The target is a BFN domain-containing protein from Eggerthellaceae: MIPVTVQTLIVSAAPSPSIIVLQPVEEIVQEGKSRIIPIWVGVNEATQMGIALEKARFSRPMTHDLFLDALTNLDAQIDHVVINDVQGATFFARLTLRQHDRLIDLDARPSDALALAVRQKAPIYIEEDVLERASFPYVLRRTEPEASEAELSEFKKFLEGLAPEDFEG

The starting binder is a nanobody (VHH): EVQLQESGGGLVQAGGSLRLSCAASGRNLINYAMGWFRQAPGKEREFVAEIIWIIDITYYADSVKGRFTISRDNAKNTVYLQMNSLKPEDTAVYYCAAAGYGGGIKIYWGQGTQVTVSS

Computed backbone of the complex, before any changes:
């Protein structure tokens, strides 16, 4: 299993799917050899991921918060997530829970598993064969390292939810 | 803050070509999905084409596949729509759009550029 992180969320203006972008953690450090994995999601899934990435709390967003509350009340937590298969354009995830000494594997949509993992800061992995079959070269990096670092910094700020909502245009 | 400026619209005969440009300013577009929408008089705004900047993947509406091509120029922070084999039904105001997330899904629109295809 290869450790990955959620690099960004790319939101489409419909009808095109939105994209959760994963990147191998070691390849962030090795800037010249980065790969990314695009996971195609609908707008609802993208919204849930954006909420998780911004660490936003709403008085009524229920399903993922309720799920985590239920886990906590059952003395359980998310142990890790793995993106374990891809068939055509559809990715699959395994959500592993820990309850005391017991590990519990659940089949999950990547959007749900990743959003839950981000909320609890649980480790995220991808199987090596999935990474090889579904990754793309990282076009963020141009020929000049300084531009790459500036673009990466803006990318990290997006993940932290610093962009204002009231853009003009 | 993202600002979008379209150009390249105009009047063209059926079968002709136009190239629309959308220059973006204010932010790096790497984390944005960029695209084109159009709105004909009396109709709802409809999707035309989109490019996912970071991975250079494109999507097209069925009505324009094979005739239109979306592309990008990283150095100019610009997205293009090459429109070939134009038909009268392509007549519309064409809008550039950029989508991102920040406290909700946000879509930024340009002012629009008129494309008129005469028969």
């Amino acid at each position: 299993m290869i450790p990955v992180t959620v690099q960004t969320l790319i939101v489409s203006a419909a009808p095109s799917p939105s994209i959760i972008v994963l990147q191998p953690v070691e390849e962030i450090v090795q800037e010249g050899k980065s790969r990314i994995i695009p996971i195609w999601v609908g707008v609802n899934e993208a919204t849930q991921m954006g909420i998780a990435l911004e660490k936003a709390r709403f008085s009524r967003p229920m399903t993922h918060d309720l799920f985590l509350d239920a886990l906590t009340n059952l003395d359980a937590q998310i142990d890790h997530v793995v993106i374990n298969d891809v068939q055509g354009a559809t990715f699959f995830a395994r959500l592993t829970l820990r309850q005391h000494d017991r590990l519990i594997d659940l089949d999950a949509r990547p959007s749900d598993a990743l959003a839950l993992a981000v909320r609890q800061k649980a480790p995220i992995y991808i199987e090596e064969d999935v990474l090889e079959r579904a990754s793309f070269p990282y076009v963020l990096r141009r020929t000049e390292p300084e531009a790459s670092e500036a673009e990466l910094s803006e990318f990290k700020k997006f993940l932290e939810g610093l962009a204002p909502e009231d853009f003009e245009g | 803050e993202v600002q979008l400026q379209e150009s390249g619209g105009g009047l063209v005969q059926a079968g002709g070509s136009l190239r629309l440009s959308c220059a973006a300013s204010g932010r790096n577009l790497i984390n944005y999905a960029m695209g084109w929408f159009r709105q004909a008089p009396g109709k709802e705004r409809e999707f035309v084409a989109e490019i996912i900047w970071i991975i250079d993947i494109t999507y097209y509406a069925d009505s324009v596949k094979g005739r239109f091509t979306i592309s990008r120029d990283n150095a100019k922070n610009t997205v293009y729509l090459q429109m070939n084999s134009l038909k009268p039904e392509d007549t519309a105001v064409y809008y550039c759009a950029a989508a991102g997330y920040g406290g909700g899904i946000k879509i930024y629109w340009g002012q629009g550029t008129q494309v008129t295809v005469s028969s």

The site centres on a target strand and loop running from Thr8 to Pro17. Beside them lie a hydrophobic strand surface (Ile19, Val21, Ile36, Pro38, Trp40, Phe136, Tyr138) and a helical face bearing Thr47, Gly50, Ile51 and Glu54. Numbering is sequential along each chain and follows no antibody scheme. All structures and outcomes here come from computed predictions, with no affinities measured.

## Mutant 1: Tyr101Asn, Tyr108Phe

In the binder's CDR3, Tyr101 rests against target Leu9, Val11, Gly50 and Glu54 and hydrogen-bonds to the Ile51 backbone. Binder Tyr108 has no consistent contact. Predicted binding is weaker than for the starting design, which remains the running best. The mutant cannot be placed reliably, perhaps because asparagine is too small and polar to replace the ring.

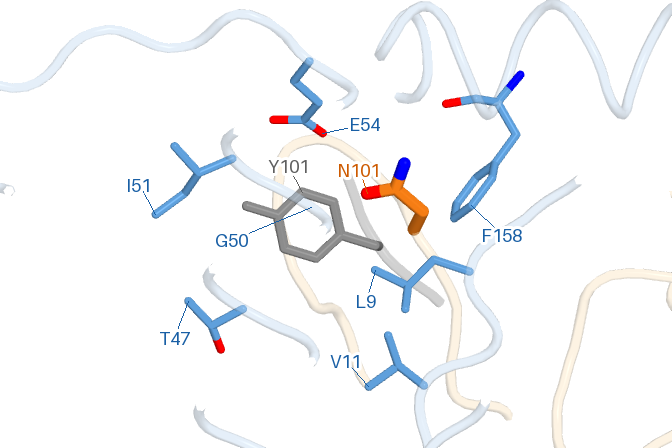
Tyr101Asn near target Val11, Ile51 and Glu54, with the old side chain gray, the new one orange and target residues blue. The close-ups each come from a single predicted structure, whose polar contacts are dashed; a bond that most other predictions lack is treated as absent in the text.

## Mutant 2: Ile55Phe, Tyr101Trp

CDR2's Ile55 touches target Ile36, Pro38 and Trp40, while binder Tyr101 faces the helix. The replacements are predicted to boost binding greatly, and both enter the running best.

In a shifted pose, Phe55 spreads over target Ile19, Val21, Ile36, Ile37, Pro38 and Phe136. Trp101 covers target Val11, Thr47, Gly50, Ile51 and Glu54, hydrogen-bonding to the last. The larger side chains probably bury more hydrophobic surface, though their contributions are not separated.

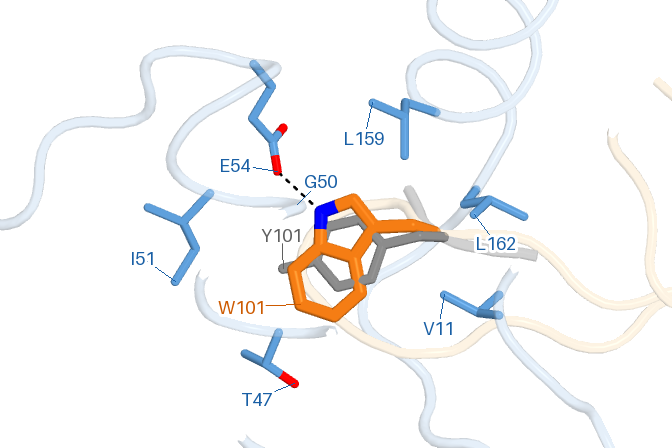
Tyr101Trp beside target Val11, Thr47, Ile51 and Glu54.

## Mutant 3: Tyr59Arg, Gly104Ser

CDR2's Tyr59 lies against target Ser16 and Pro17; CDR3's Gly104 has no regular partner. Predicted binding weakens. Arg59 hydrogen-bonds to target Ser16 and Ser104 adds no contact. The binder moves, losing Glu50's bond to the target Ala13 backbone and Trp101's contact with target Val11, which may explain the decline.

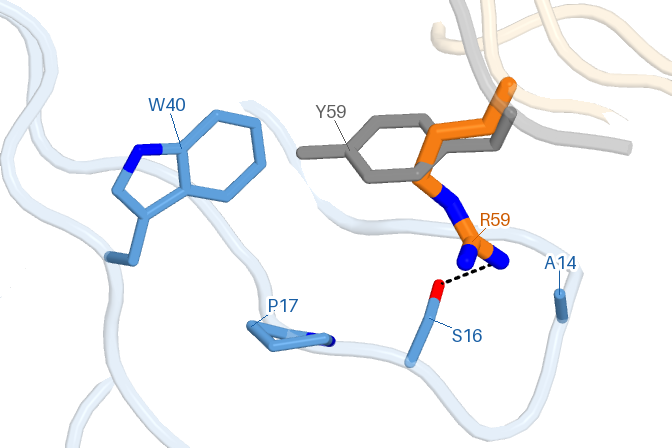
Tyr59Arg near target Ser16, Pro17 and Trp40.

## Mutant 4: Phe55Leu, Tyr108Thr

Binder Phe55 covers the hydrophobic strands, whereas Tyr108 does not engage the target. Predicted binding is about the same, so neither replacement is kept. Leu55 retains only target Ile36, but the pose changes and binder Asn31 gains a hydrogen bond to target Thr8, possibly compensating.

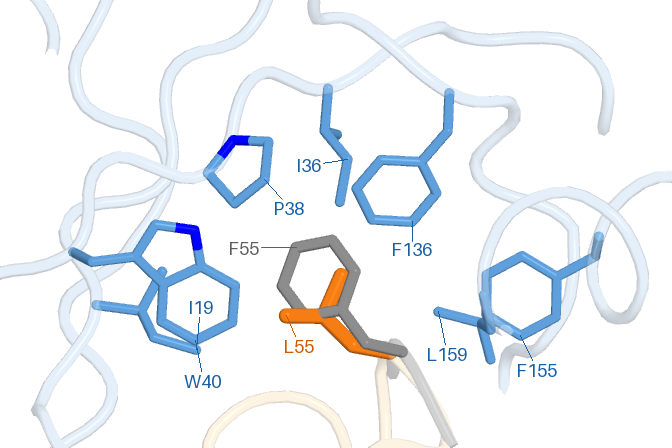
Phe55Leu among target Ile19, Ile36, Pro38 and Phe136.

## Mutant 5: Asn28Arg, Trp101Ile

CDR1's Asn28 makes no lasting contact, while Trp101 spans target Val11 and the helix. This pair is predicted to diminish binding sharply, and no dependable pose emerges. Isoleucine is hydrophobic but may lack the broad, flat face this surface needs.

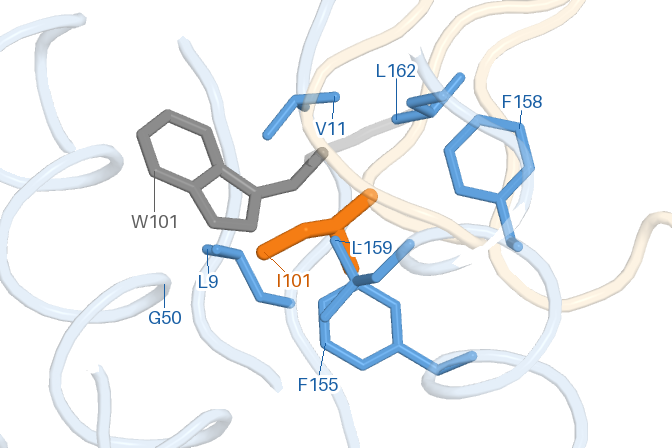
Trp101Ile near target Leu9, Val11 and Gly50.

## Mutant 6: Tyr32Ile, Phe55Ile

CDR1's Tyr32 grazes target Ile10, and binder Phe55, on the hydrophobic strands, reverts to its starting residue. The result is weaker predicted binding. Ile55 now meets target Phe155 and Leu159 instead, while binder Phe37 and Ile54 lose target Ala13 and Ile36, respectively. Since leucine is tolerated at 55, isoleucine's branching near the backbone may fit poorly.

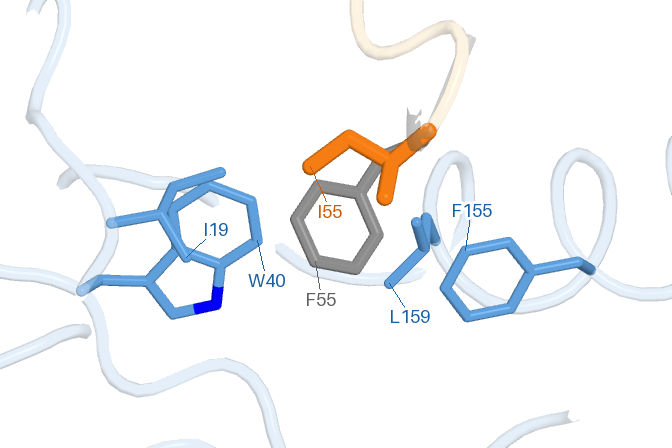
Phe55Ile with target Ile19, Trp40, Phe155 and Leu159.

## Mutant 7: Ile57Val, Ile105Phe

CDR2's Ile57 contacts target Trp40 and Phe136, and CDR3's Ile105 contacts target Val11. Predicted binding is much weaker, with no trustworthy placement. Phenylalanine could crowd the target loop, or valine could leave a gap against the strands.

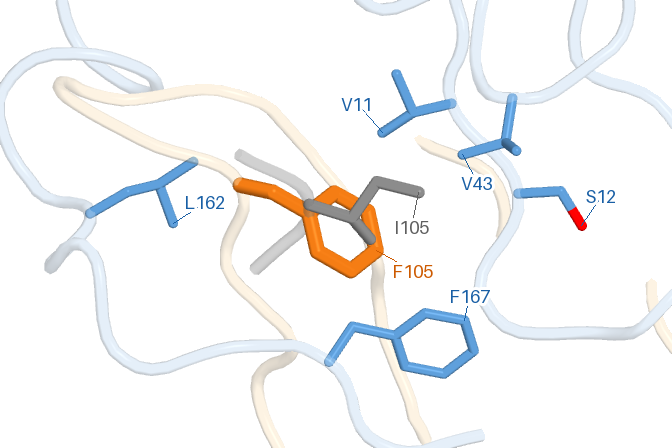
Ile105Phe near target Val11, Ser12 and Val43.

## Mutant 8: Ile30Pro, Glu50Tyr

CDR1's Ile30 touches target Tyr138. CDR2's Glu50 hydrogen-bonds to target Ser12, Ser16 and the Ala13 backbone. The changes are predicted to diminish binding. Tyr50 keeps both serine bonds and adds packing but lacks the backbone bond, and Pro30 disengages. Either loss could be responsible.

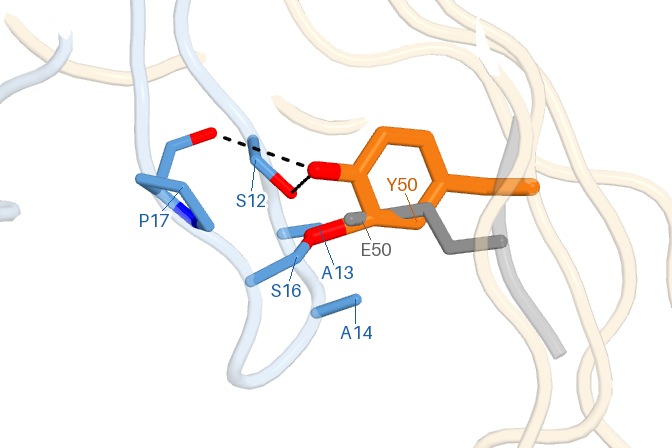
Glu50Tyr beside target Ser12, Ala13, Ala14 and Ser16.

## Mutant 9: Gly100Glu, Tyr108Glu

In CDR3, Gly100 brushes target Val11 and Tyr108 has no stable partner. Predicted binding becomes far weaker. The pose is too uncertain for contacts to explain this, but added negative charge near a largely nonpolar surface is a plausible cause.

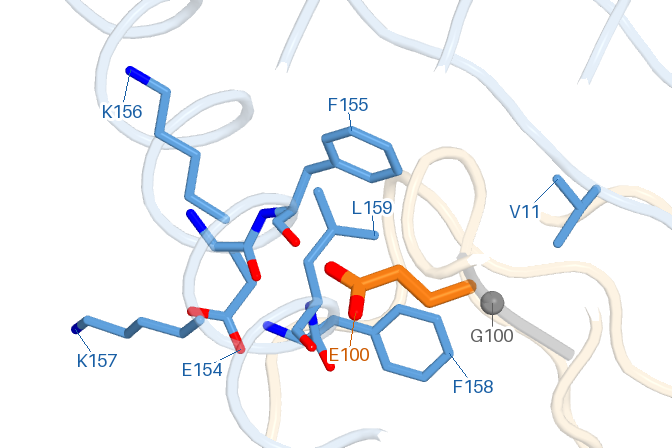
Gly100Glu near target Val11, Glu154 and Phe158.

## Mutant 10: Tyr32Gln, Tyr59Thr

Binder Tyr32 lightly touches target Ile10, and binder Tyr59 leans on target Ser16 and Pro17. Predicted binding hardly changes, and the running best stands. Gln32 and Thr59 only skim target Ile10 and Ser16, respectively, so neither ring seems essential. Trp101 again loses target Val11, suggesting that this loss alone does not explain mutant 3.

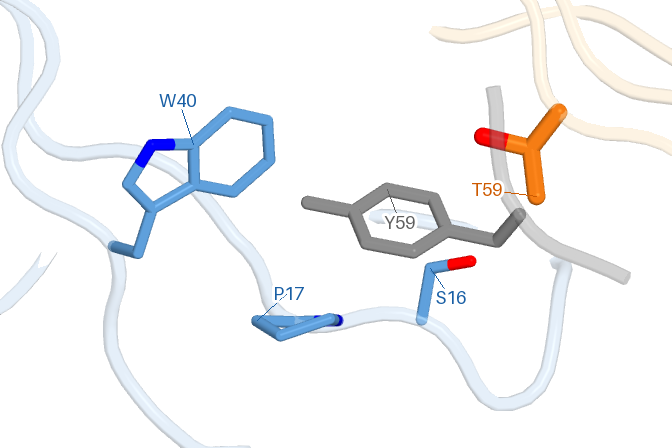
Tyr59Thr beside target Ser16, Pro17 and Trp40.

## Mutant 11: Ala99Ser, Trp101Tyr

CDR3's Ala99 nestles against target Val11, Ser12 and Ala13, with binder Trp101 on the helix. The pair leaves predicted binding essentially level and is not carried forward. Ser99 hydrogen-bonds to the target backbone at Val11 and Ala13, while Tyr101 covers target Leu9, Val11, Thr47, Gly50 and Glu54. Either ring apparently serves at 101, although serine's bonds could mask a cost.

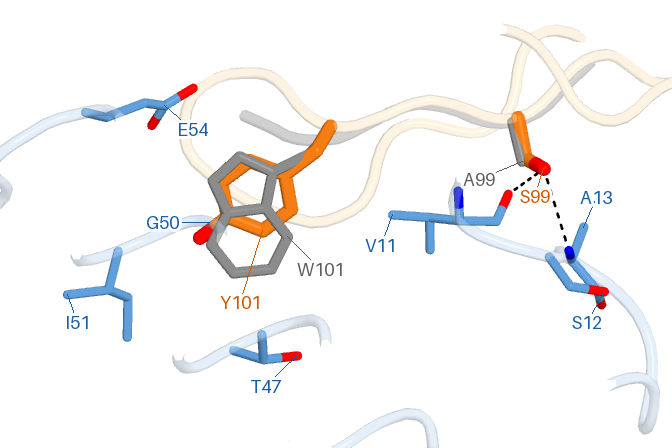
Trp101Tyr and Ala99Ser with target Val11, Ala13, Thr47 and Glu54.

## Mutant 12: Ile30Val, Glu50Asp

Both replacements shorten binder side chains: Ile30 on target Tyr138, and Glu50 at the target loop. Binding is predicted to be weaker. Val30 loses its contact, and Asp50 bonds only to target Ser16, probably for lack of reach. The repositioned binder gains contacts with target Thr8 and Ser12 but gives up others with Val11, Ala14 and Phe136.

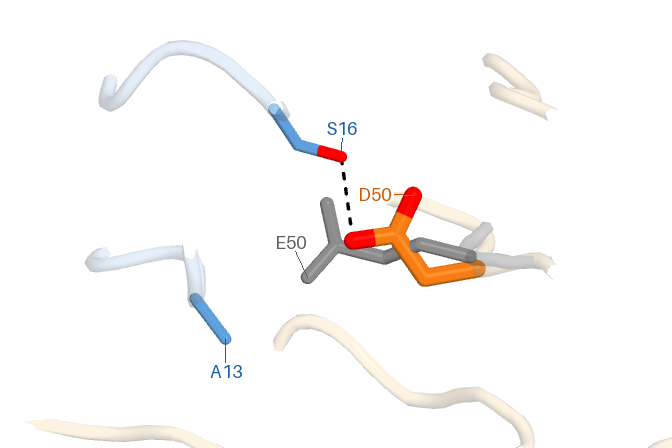
Glu50Asp near target Ala13 and Ser16.

## Mutant 13: Gly100Asn, Tyr108Leu

Binder Gly100 just reaches target Val11, and binder Tyr108 lacks a persistent contact. With predicted binding roughly unchanged, the running best stays. The new residues are similarly uninvolved, though binder Asn31 gains a bond to target Thr8. Tolerance of this neutral pair supports charge as the problem in mutant 9.

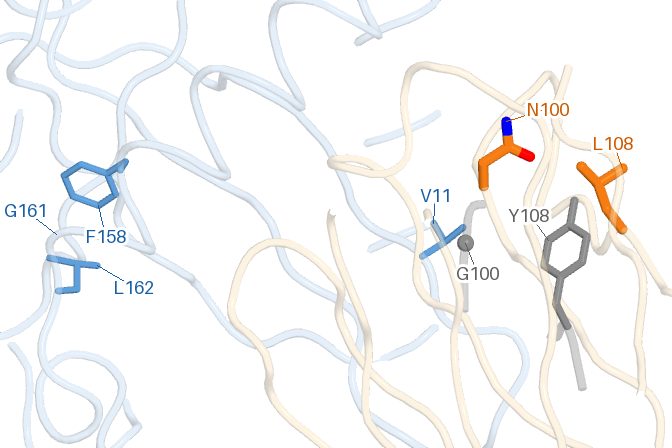
Gly100Asn and Tyr108Leu with target Val11, Phe158 and Leu162.

## Mutant 14: Arg27Tyr, Trp101Ile

CDR1's Arg27 has no settled contact; binder Trp101 lies on the helix and bonds to target Glu54. Predicted binding diminishes steeply, leaving the pose unresolved. Trp101Ile has now fared alike with different companions, which points to the missing ring.

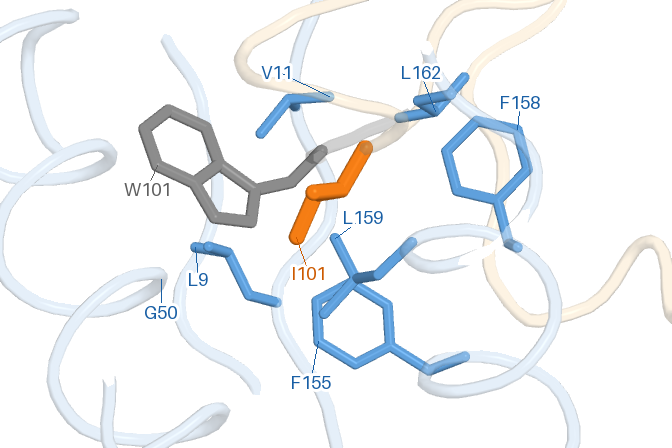
Trp101Ile with target Leu9, Val11 and Gly50.

## Mutant 15: Ile54Leu, Gly100Ile

CDR2's Ile54 touches target Ile36 and Tyr138, while binder Gly100 has only glancing contact with target Val11. Predicted binding is stronger, making this the running best. In an adjusted pose, Leu54 keeps both partners and adds target Ile10 and Val21, whereas Ile100 remains marginal. Fuller packing at 54 is the likelier reason, though neither replacement is tested alone.

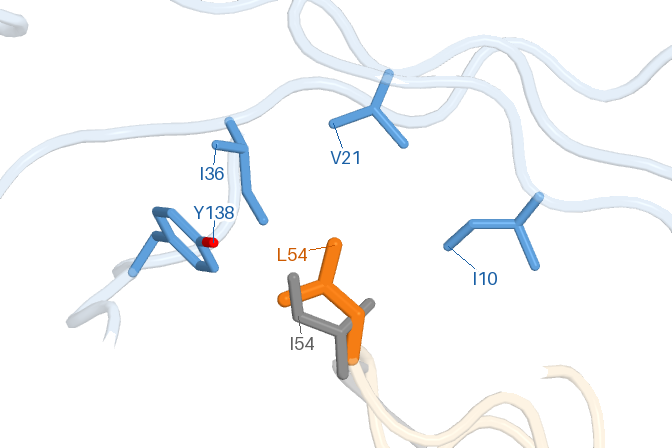
Ile54Leu among target Ile10, Val21, Ile36 and Tyr138.

## What this target wants

The best design overall carries Ile54Leu, Ile55Phe, Gly100Ile and Tyr101Trp: EVQLQESGGGLVQAGGSLRLSCAASGRNLINYAMGWFRQAPGKEREFVAEIIWLFDITYYADSVKGRFTISRDNAKNTVYLQMNSLKPEDTAVYYCAAAIWGGGIKIYWGQGTQVTVSS

Its predicted binding is far stronger than the starting design's, and its interface is modelled with moderate confidence.

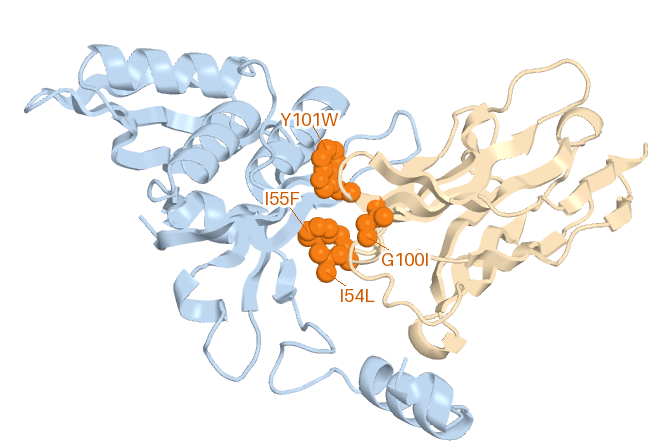
The final complex, with the target pale blue, the binder pale orange and side chains that differ from the start as orange spheres.

The predictions favor hydrophobic CDR2 residues on the target strands, with leucine at 54 and phenylalanine at 55, where leucine is also tolerated. Against the helix, they favor tryptophan or tyrosine at binder position 101. At the target loop, they favor binder Glu50's long hydrogen-bonding side chain, a small residue at 99, and packing from binder Phe37, Phe47, Ile105 and Ile107.

Because replacements come in pairs, the warnings are less certain. The predictions disfavor asparagine or isoleucine at 101, isoleucine at 55, aspartate or tyrosine at 50, glutamates at 100 and 108 together, Ile57Val with Ile105Phe, and Tyr59Arg with Gly104Ser.